# Designing a minibinder for a DUF1697 domain-containing protein

Target sequence: MITYIALLRGINVSGKNKIVMADLKQMLLQLGFSNITTYIQSGNIVFSSKEVDAIVLSEKIHKQILNTFKLDVPVLVLASSTLQTIFNNHPYAEEDEKQIYFVLLKSTPSAALVAELNKGTYATEKFVVTNNCVYLLCLNGFGKAKCNNNFFERKLGVQATTRNYKTMAKLVEISKNTEA

Starting minibinder: QPGFDYEGASPELNRRVSAALQRVAAAPKEERGRLAERYLEQVEREAARTLTPRQLFDFEELLAFVLEELVYE

The predicted pose of the binder on its target:
Amino acid sequence: MITYIALLRGINVSGKNKIVMADLKQMLLQLGFSNITTYIQSGNIVFSSKEVDAIVLSEKIHKQILNTFKLDVPVLVLASSTLQTIFNNHPYAEEDEKQIYFVLLKSTPSAALVAELNKGTYATEKFVVTNNCVYLLCLNGFGKAKCNNNFFERKLGVQATTRNYKTMAKLVEISKNTEA
Amino acid sequence: QPGFDYEGASPELNRRVSAALQRVAAAPKEERGRLAERYLEQVEREAARTLTPRQLFDFEELLAFVLEELVYE
């Protein structure tokens, strides 16, 4: 049994794309997942599975959400060990936690695209690109950032899902409790 | 101090969204979810009327992210 995190994009947005968390949990139980915990309404899910391939899991969940809720929802899945490593390795320990964001990458971007992205500079955002995450500092908050989720998807040519520091910390906590 | 600046939206739309978010942030935390729906209704309707479908998706996703921080933080 491996502990995973699934991250959904664009659900429960101002009364749109509504998914009731109890219905989502029931759907995941019917897929054969166990130890299911959701955190807030934005689609943060901790669960256990024997499946070793996170991409297979992301495709399974995406398809079942489409079939069950009729919503085309992007899904990113990562092992709890990967989430914990990403969280613990962020380079902004001296910064305000409220300014720290994690752009989680569904696949590894090409070195050429990373090199091109790193040529740019931005007055109110700083970032560090790794194989599976862009660590992002937004000095004026995420709502005003030019370097947002869509920016990194476009520049790096990979799908991505962004979460703030508080959500990442809570998901790490929940995943550790699930494994205990 | 919430702010909102989506590149695809007009400066006026961005200012109105930012103002609505500031009203939500000024409310007691337990009321913010309810008030967000009310205060953002008109600017979301304007976004739906004036943005392309791709722009609207990006606008709504950014807005949801900011609201999540205000309502559930």

Every structure and binding outcome here comes from computation, with nothing measured at the bench.

## Helix 3 and the binder's N-terminal loop

Modeling suggests that, upon Glu61Asn, the binder retains its affinity for the target. In helix 3, Glu61 forms a salt bridge with target Arg9, whereas the shorter, neutral Asn hydrogen-bonds to target Asn150. One polar contact may offset the other, and the starting design stays.

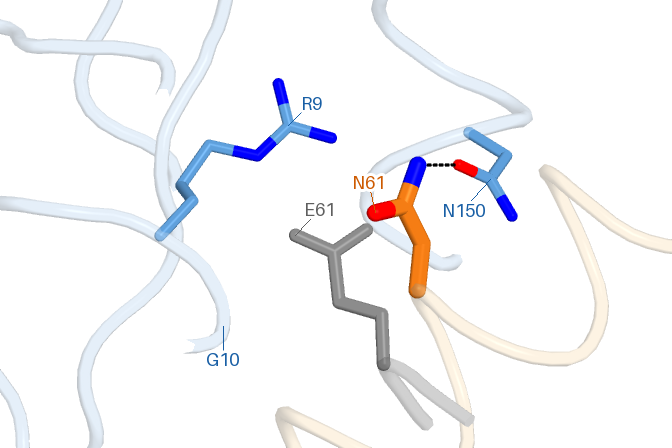
Glu61Asn near target Arg9, Gly10 and Asn150, with the old side chain gray, the new one orange and target residues blue. Each close-up shows one of several predicted models, with close polar atoms joined by dashes; a bond that most other predictions lack is treated as absent in the text.

The predicted outcome of Glu69Arg is a loss of binding. Farther along helix 3, Glu69 hydrogen-bonds to target Tyr101 and Asn164. Arg keeps the Tyr101 bond but leaves Asn164 to lie against target Lys98 and bond to its backbone, apparently a poor trade. Glu69 stays.

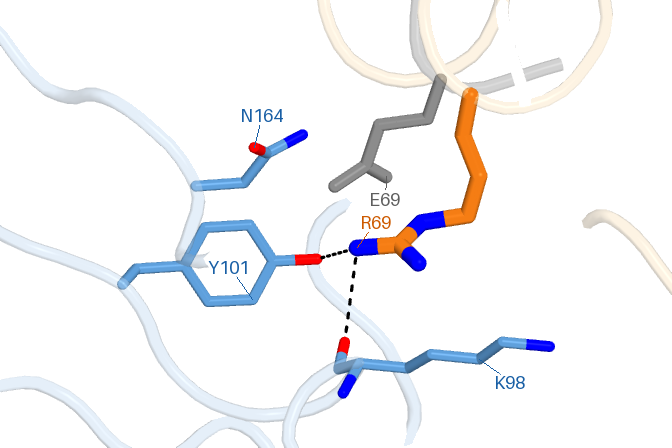
Glu69Arg with target Lys98, Tyr101 and Asn164.

Glu44Asn/Phe65His/Glu69Trp has no real effect on predicted binding. In helix 2, Asn44 preserves a hydrogen bond to target Ser14. His65 still touches target Phe142 and Thr162 but loses Tyr101 and Arg163, while Trp69 swaps its predecessor's hydrogen bonds for contact with target Lys98. The contacts don't explain why these losses are tolerated, and the mutant is not adopted.

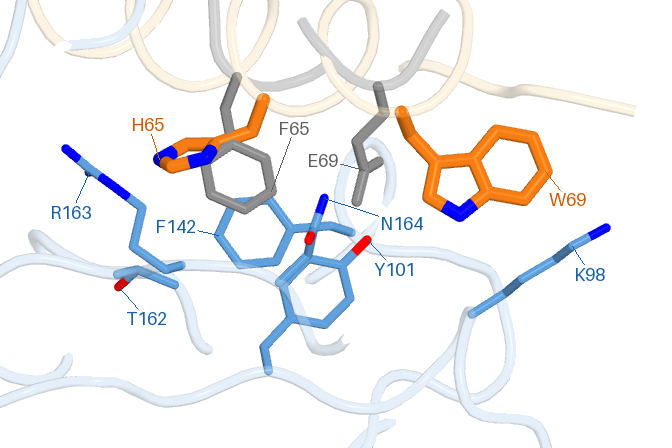
Phe65His and Glu69Trp among target Lys98, Tyr101, Phe142 and Asn164.

Under Gly3Tyr/Asp5Glu/Glu69Gln, the binder's computed affinity moves sharply downward. In the N-terminal loop, Tyr3 rests on target Lys144, and Glu5 keeps the backbone hydrogen bond to target Gly143. Gln69 only grazes target Tyr101 and Asn164, and binder Arg54 ends up near the like-charged target Arg154. Either could hurt, but no single replacement can be blamed, and all are dropped.

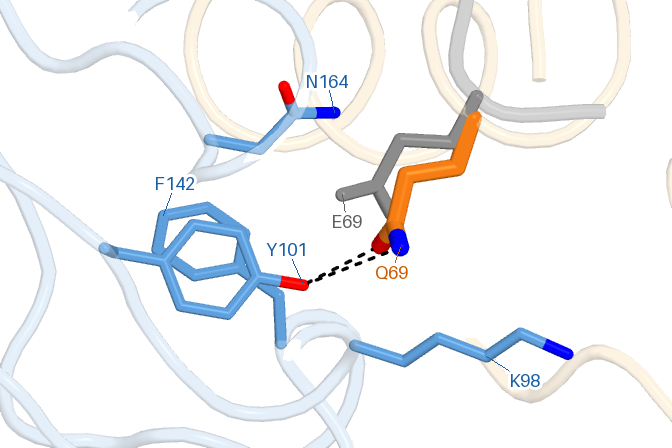
Glu69Gln beside target Tyr101 and Asn164.

Modeling suggests that, upon Leu62Lys, the binder gains affinity. Leu62, in helix 3, lies against target Phe142. Lys keeps that contact, adds Gly143 and hydrogen-bonds to the backbone of target Gly143 and Ala145. Its long carbon chain seems to stand in for Leu, while its amine offers hydrogens to backbone carbonyls. This becomes the best design so far.

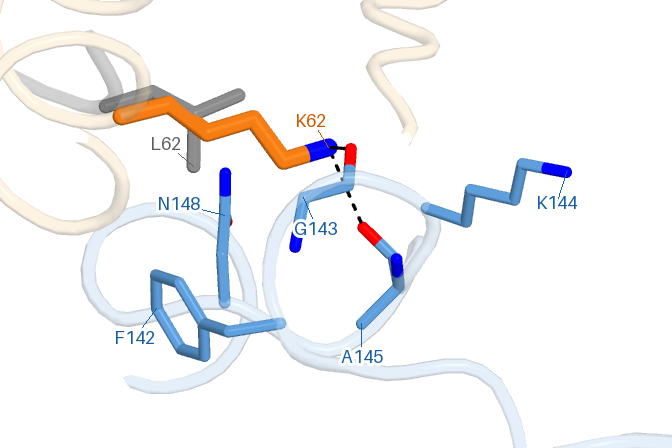
Leu62Lys beside target Phe142, Gly143 and Ala145.

The expected outcome of Glu69Leu is a large loss of binding. Leu cannot make Glu's side-chain hydrogen bonds to target Tyr101 and Asn164, and it finds no lasting contact instead. A hydrophobic side chain alone appears insufficient here, so Glu69 remains.

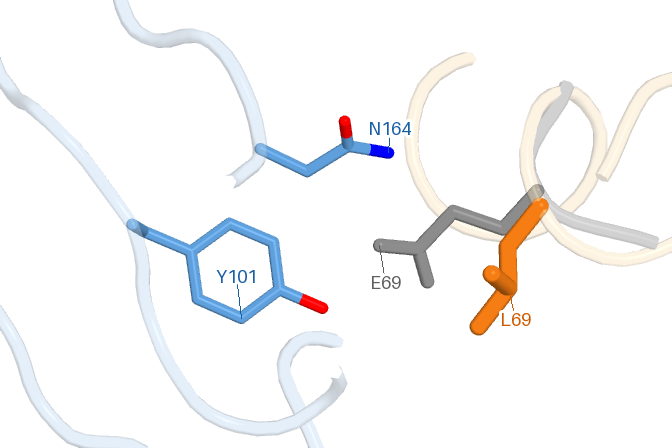
Glu69Leu with target Tyr101 and Asn164.

## Around target Ser42 and the Arg9–Lys16 loop

Gly8Val/Leu63Phe/Glu68Gln improves predicted binding. Binder positions 8 and 63 have no persistent target contact before or after, and Gln68, like Glu, touches target Ile40 and hydrogen-bonds to Ser42. Elsewhere, binder Glu44 gains a salt bridge to target Lys16, and binder Asp58 a hydrogen bond to target Asn148. The benefit may be indirect and cannot be assigned to one replacement. All three enter the best design so far.

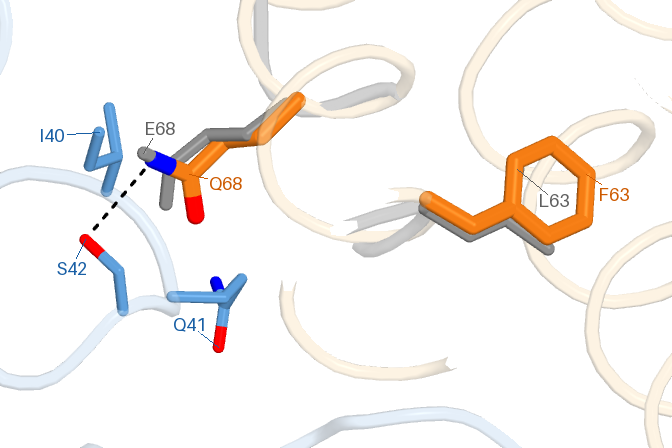
Glu68Gln and Leu63Phe, with target Ile40, Gln41 and Ser42.

Under Glu60Met, modeled affinity moves upward. By this stage, Glu60 in helix 3 only brushes target Val13, Ser14 and Lys16, and Met merely skims Val13. Binder Glu44 trades its Lys16 salt bridge for a hydrogen bond to the target's Gly15 backbone, binder Phe57 settles onto target Gly10, and binder Gln68 adds a bond to the target's Ser42 backbone. Removing an underused charge may help these neighbors fit. Met60 joins the best design so far.

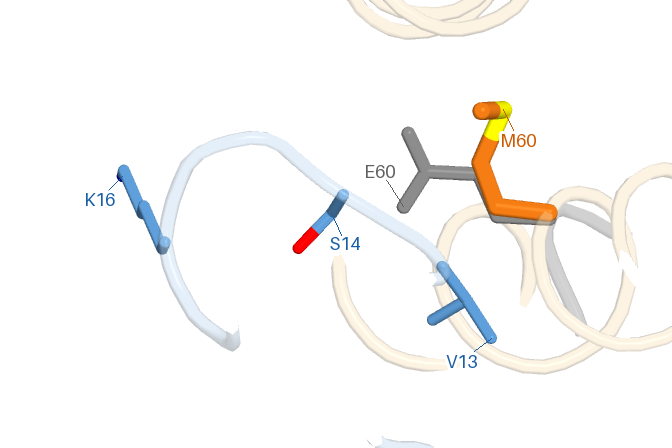
Glu60Met near target Val13, Ser14 and Lys16.

Modeling suggests that, upon Leu40Ile, the binder keeps about the same affinity. Leu40, in helix 2, sits at the fringe of target Asn12 and Val13, while Ile leans on target Ser14. That small, polar residue probably offers a hydrophobic side chain little, and Leu stays.

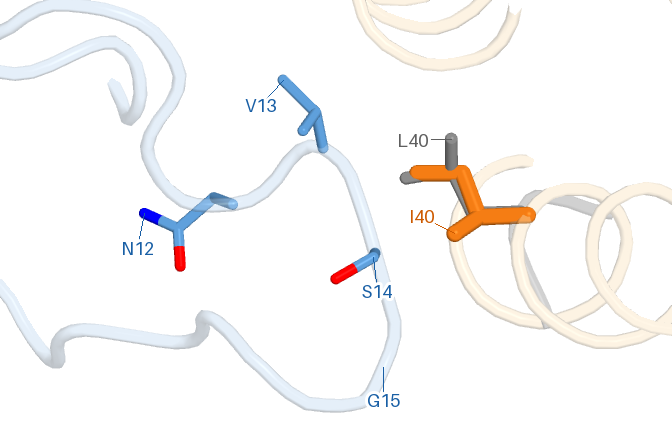
Leu40Ile near target Asn12, Val13 and Ser14.

The computed outcome of Glu61Arg/Ala64Val/Val66Pro is a steep loss of binding. The binder adopts a different pose, with Arg61 leaving target Arg9 for a salt bridge to target Asp72 and contact with Pro74. Val64 touches target Gly10 and Val13, and Pro66 loses Val's contact with target Phe142. Charge reversal and a helix-disrupting proline are both plausible causes. None of the replacements is kept.

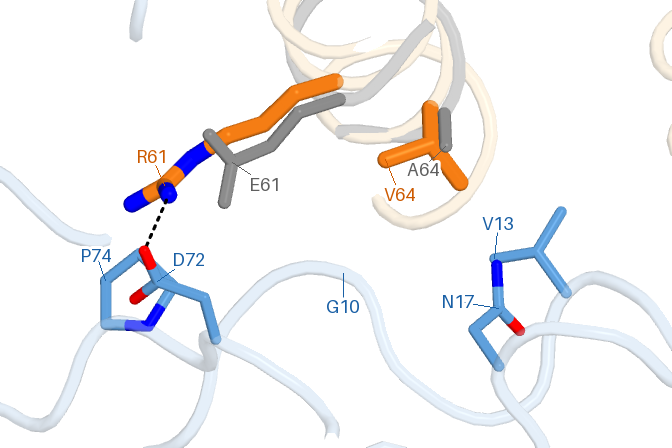
Glu61Arg and Ala64Val with target Gly10, Val13, Asp72 and Pro74, the earlier binder overlaid on the mutant's pose.

## Between target Arg9 and the Phe142 region

Phe4Trp leaves predicted binding essentially unchanged. In the binder's N-terminal loop, either ring rests on target Gly143. The larger one finds no new partner, so it presumably adds little, and Phe4 stays.

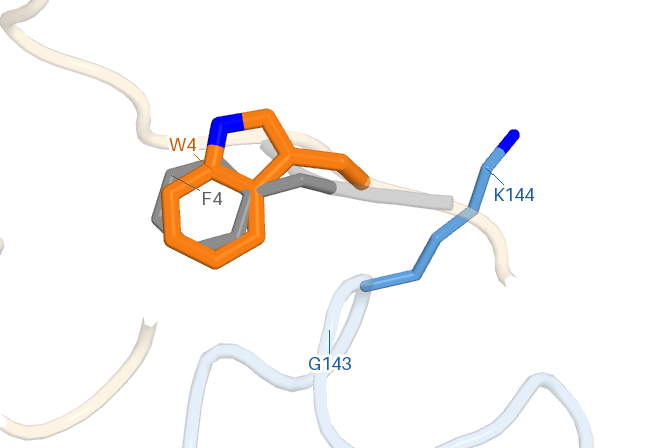
Phe4Trp beside target Gly143 and Lys144.

Under Glu61Asn, now made in the best design so far, expected affinity moves downward. Glu61 both lies against target Arg9 and forms a salt bridge with it. This time Asn makes no compensating bond to target Asn150 and only grazes Gly10 and Val13, while binder Glu44 and Phe57 also lose contacts with that loop. A replacement's effect can depend on the surrounding design. Glu61 is retained.

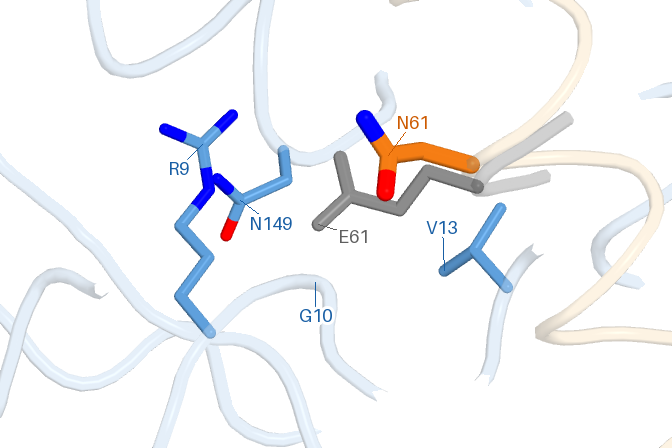
Glu61Asn with target Arg9, Gly10 and Val13.

Modeling suggests that, upon Phe57Glu/Phe65Trp/Glu69Tyr, the binder loses much of its affinity. Glu57 gives up Phe's hold on target Gly10 and Val13. Phe65 spans target Tyr101, Phe142 and the Thr162–Asn164 strand, but the bulkier Trp keeps only Phe142. Tyr69 touches target Asn164 without Glu's hydrogen bonds. The damage may be spread across these helix 3 positions, and the mutant is set aside.

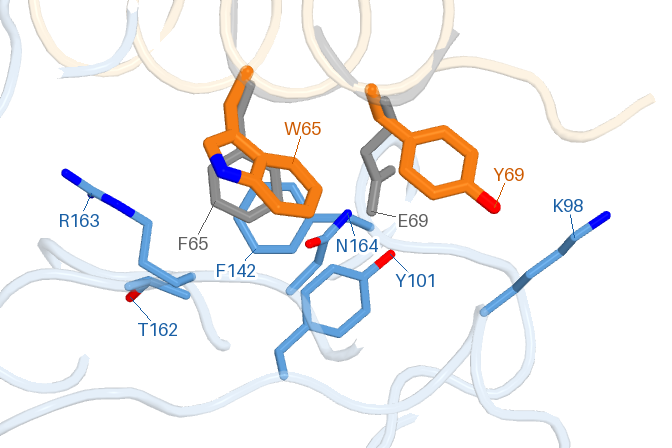
Phe65Trp and Glu69Tyr among target Tyr101, Phe142 and the Thr162–Asn164 strand.

The modeled outcome of Lys62Leu is a loss of binding. Leu still contacts target Phe142 and Gly143, but the hydrogen bonds to the Gly143 and Ala145 backbone disappear. This reversal supports the idea that the amine gives Lys its advantage, and Lys62 stays.

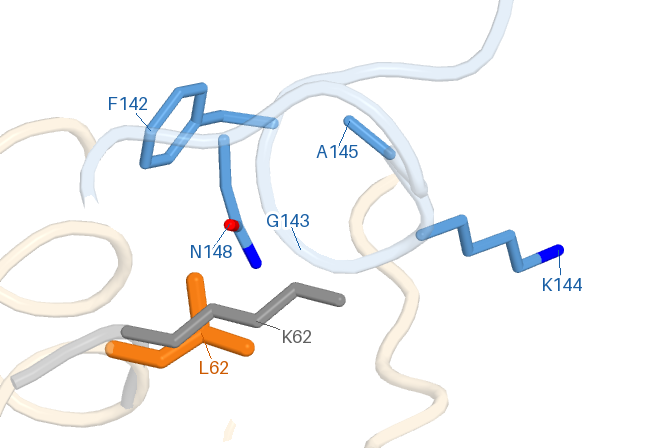
Lys62Leu beside target Phe142, Gly143 and Ala145.

## Helix 2 and the middle of helix 3

Glu37Thr makes no real difference to computed binding. Neither side chain at this helix 2 position holds a contact with the target, which likely explains the indifference. Glu37 remains.

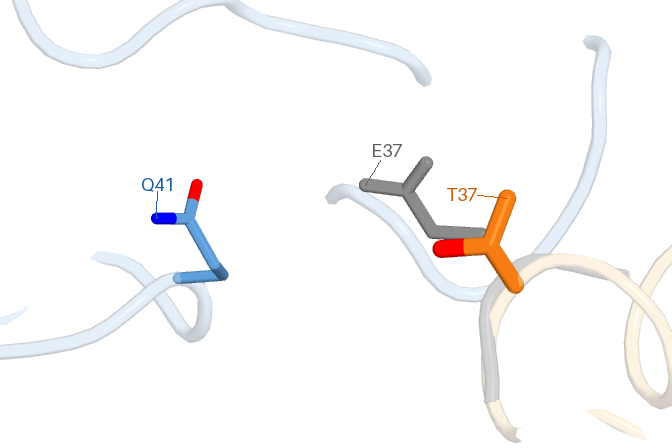
Glu37Thr, with target Gln41.

Under Arg54Gln/Asp58Ser/Phe65Tyr, predicted affinity falls. Binder position 54 stays clear of the target. Ser58 hydrogen-bonds to target Asn150, giving up Asp's bond to Asn148. Tyr65 keeps most of Phe's contacts and bonds to the target's Asn164 backbone, but loses Thr162. New hydrogen bonds need not repay what they displace, though the individual effects cannot be separated here. The best design so far stands.

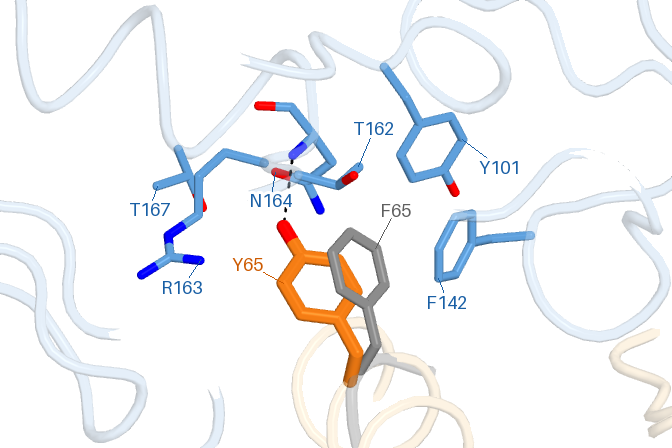
Phe65Tyr among target Tyr101, Phe142, Thr162 and Asn164.

Modeling suggests that, upon Glu61Lys, the binder loses affinity. Lys touches target Gly10 and Val13 and hydrogen-bonds to Asn150, but it puts a positive charge beside target Arg9. Repulsion in place of a salt bridge probably outweighs those additions, and Glu61 is kept.

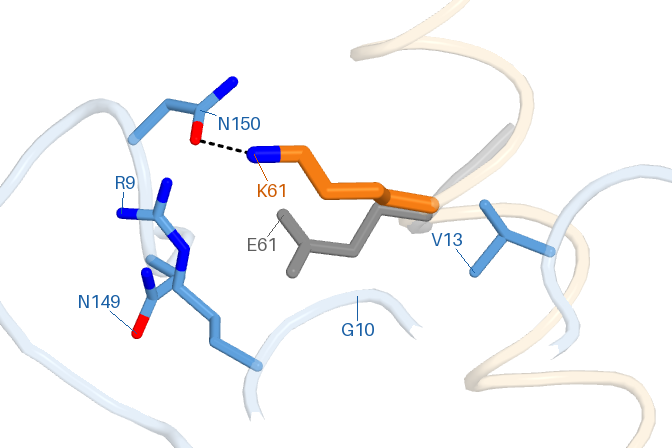
Glu61Lys with target Arg9, Gly10, Val13 and Asn150.

## What this target wants from a binder

The best design overall carries Gly8Val/Glu60Met/Leu62Lys/Leu63Phe/Glu68Gln. It is predicted to bind far better than the starting design, with a confidently modeled interface.

Final sequence: QPGFDYEVASPELNRRVSAALQRVAAAPKEERGRLAERYLEQVEREAARTLTPRQLFDFMEKFAFVLQELVYE

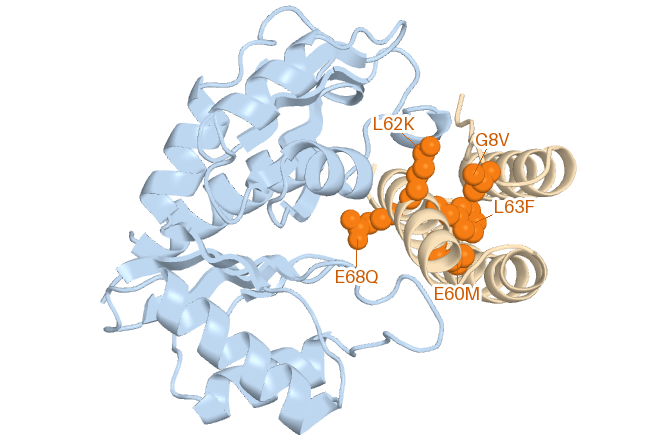
The final complex, with the target pale blue, the binder pale orange and side chains that differ from the start as orange spheres.

The predictions favor an interface carried by helix 3. Binder position 61 suits an acid that pairs with target Arg9. Position 62 suits Lys, long enough to lie along target Phe142 and bond to the nearby backbone. At 69, Glu bridges target Tyr101 and Asn164, and every mutant replacing it has weaker predicted binding except the combination containing Trp69.

Position 60 does better with uncharged Met than with Glu. Other preferences are less certain because they were tested only in combinations: Phe57 against target Gly10 and Val13, Asp58 by target Asn148 and Asn150, Phe65 across target Tyr101, Phe142 and the Thr162–Asn164 strand, and Gln68 at target Ser42, which arrived with Val8 and Phe63. The replacements tried at binder positions 4, 37 and 40 offer no predicted gain.

The models argue against a positive charge facing target Arg9, against removing the amine at binder position 62, and against Arg or Leu at 69. More tentatively, they discourage proline within helix 3.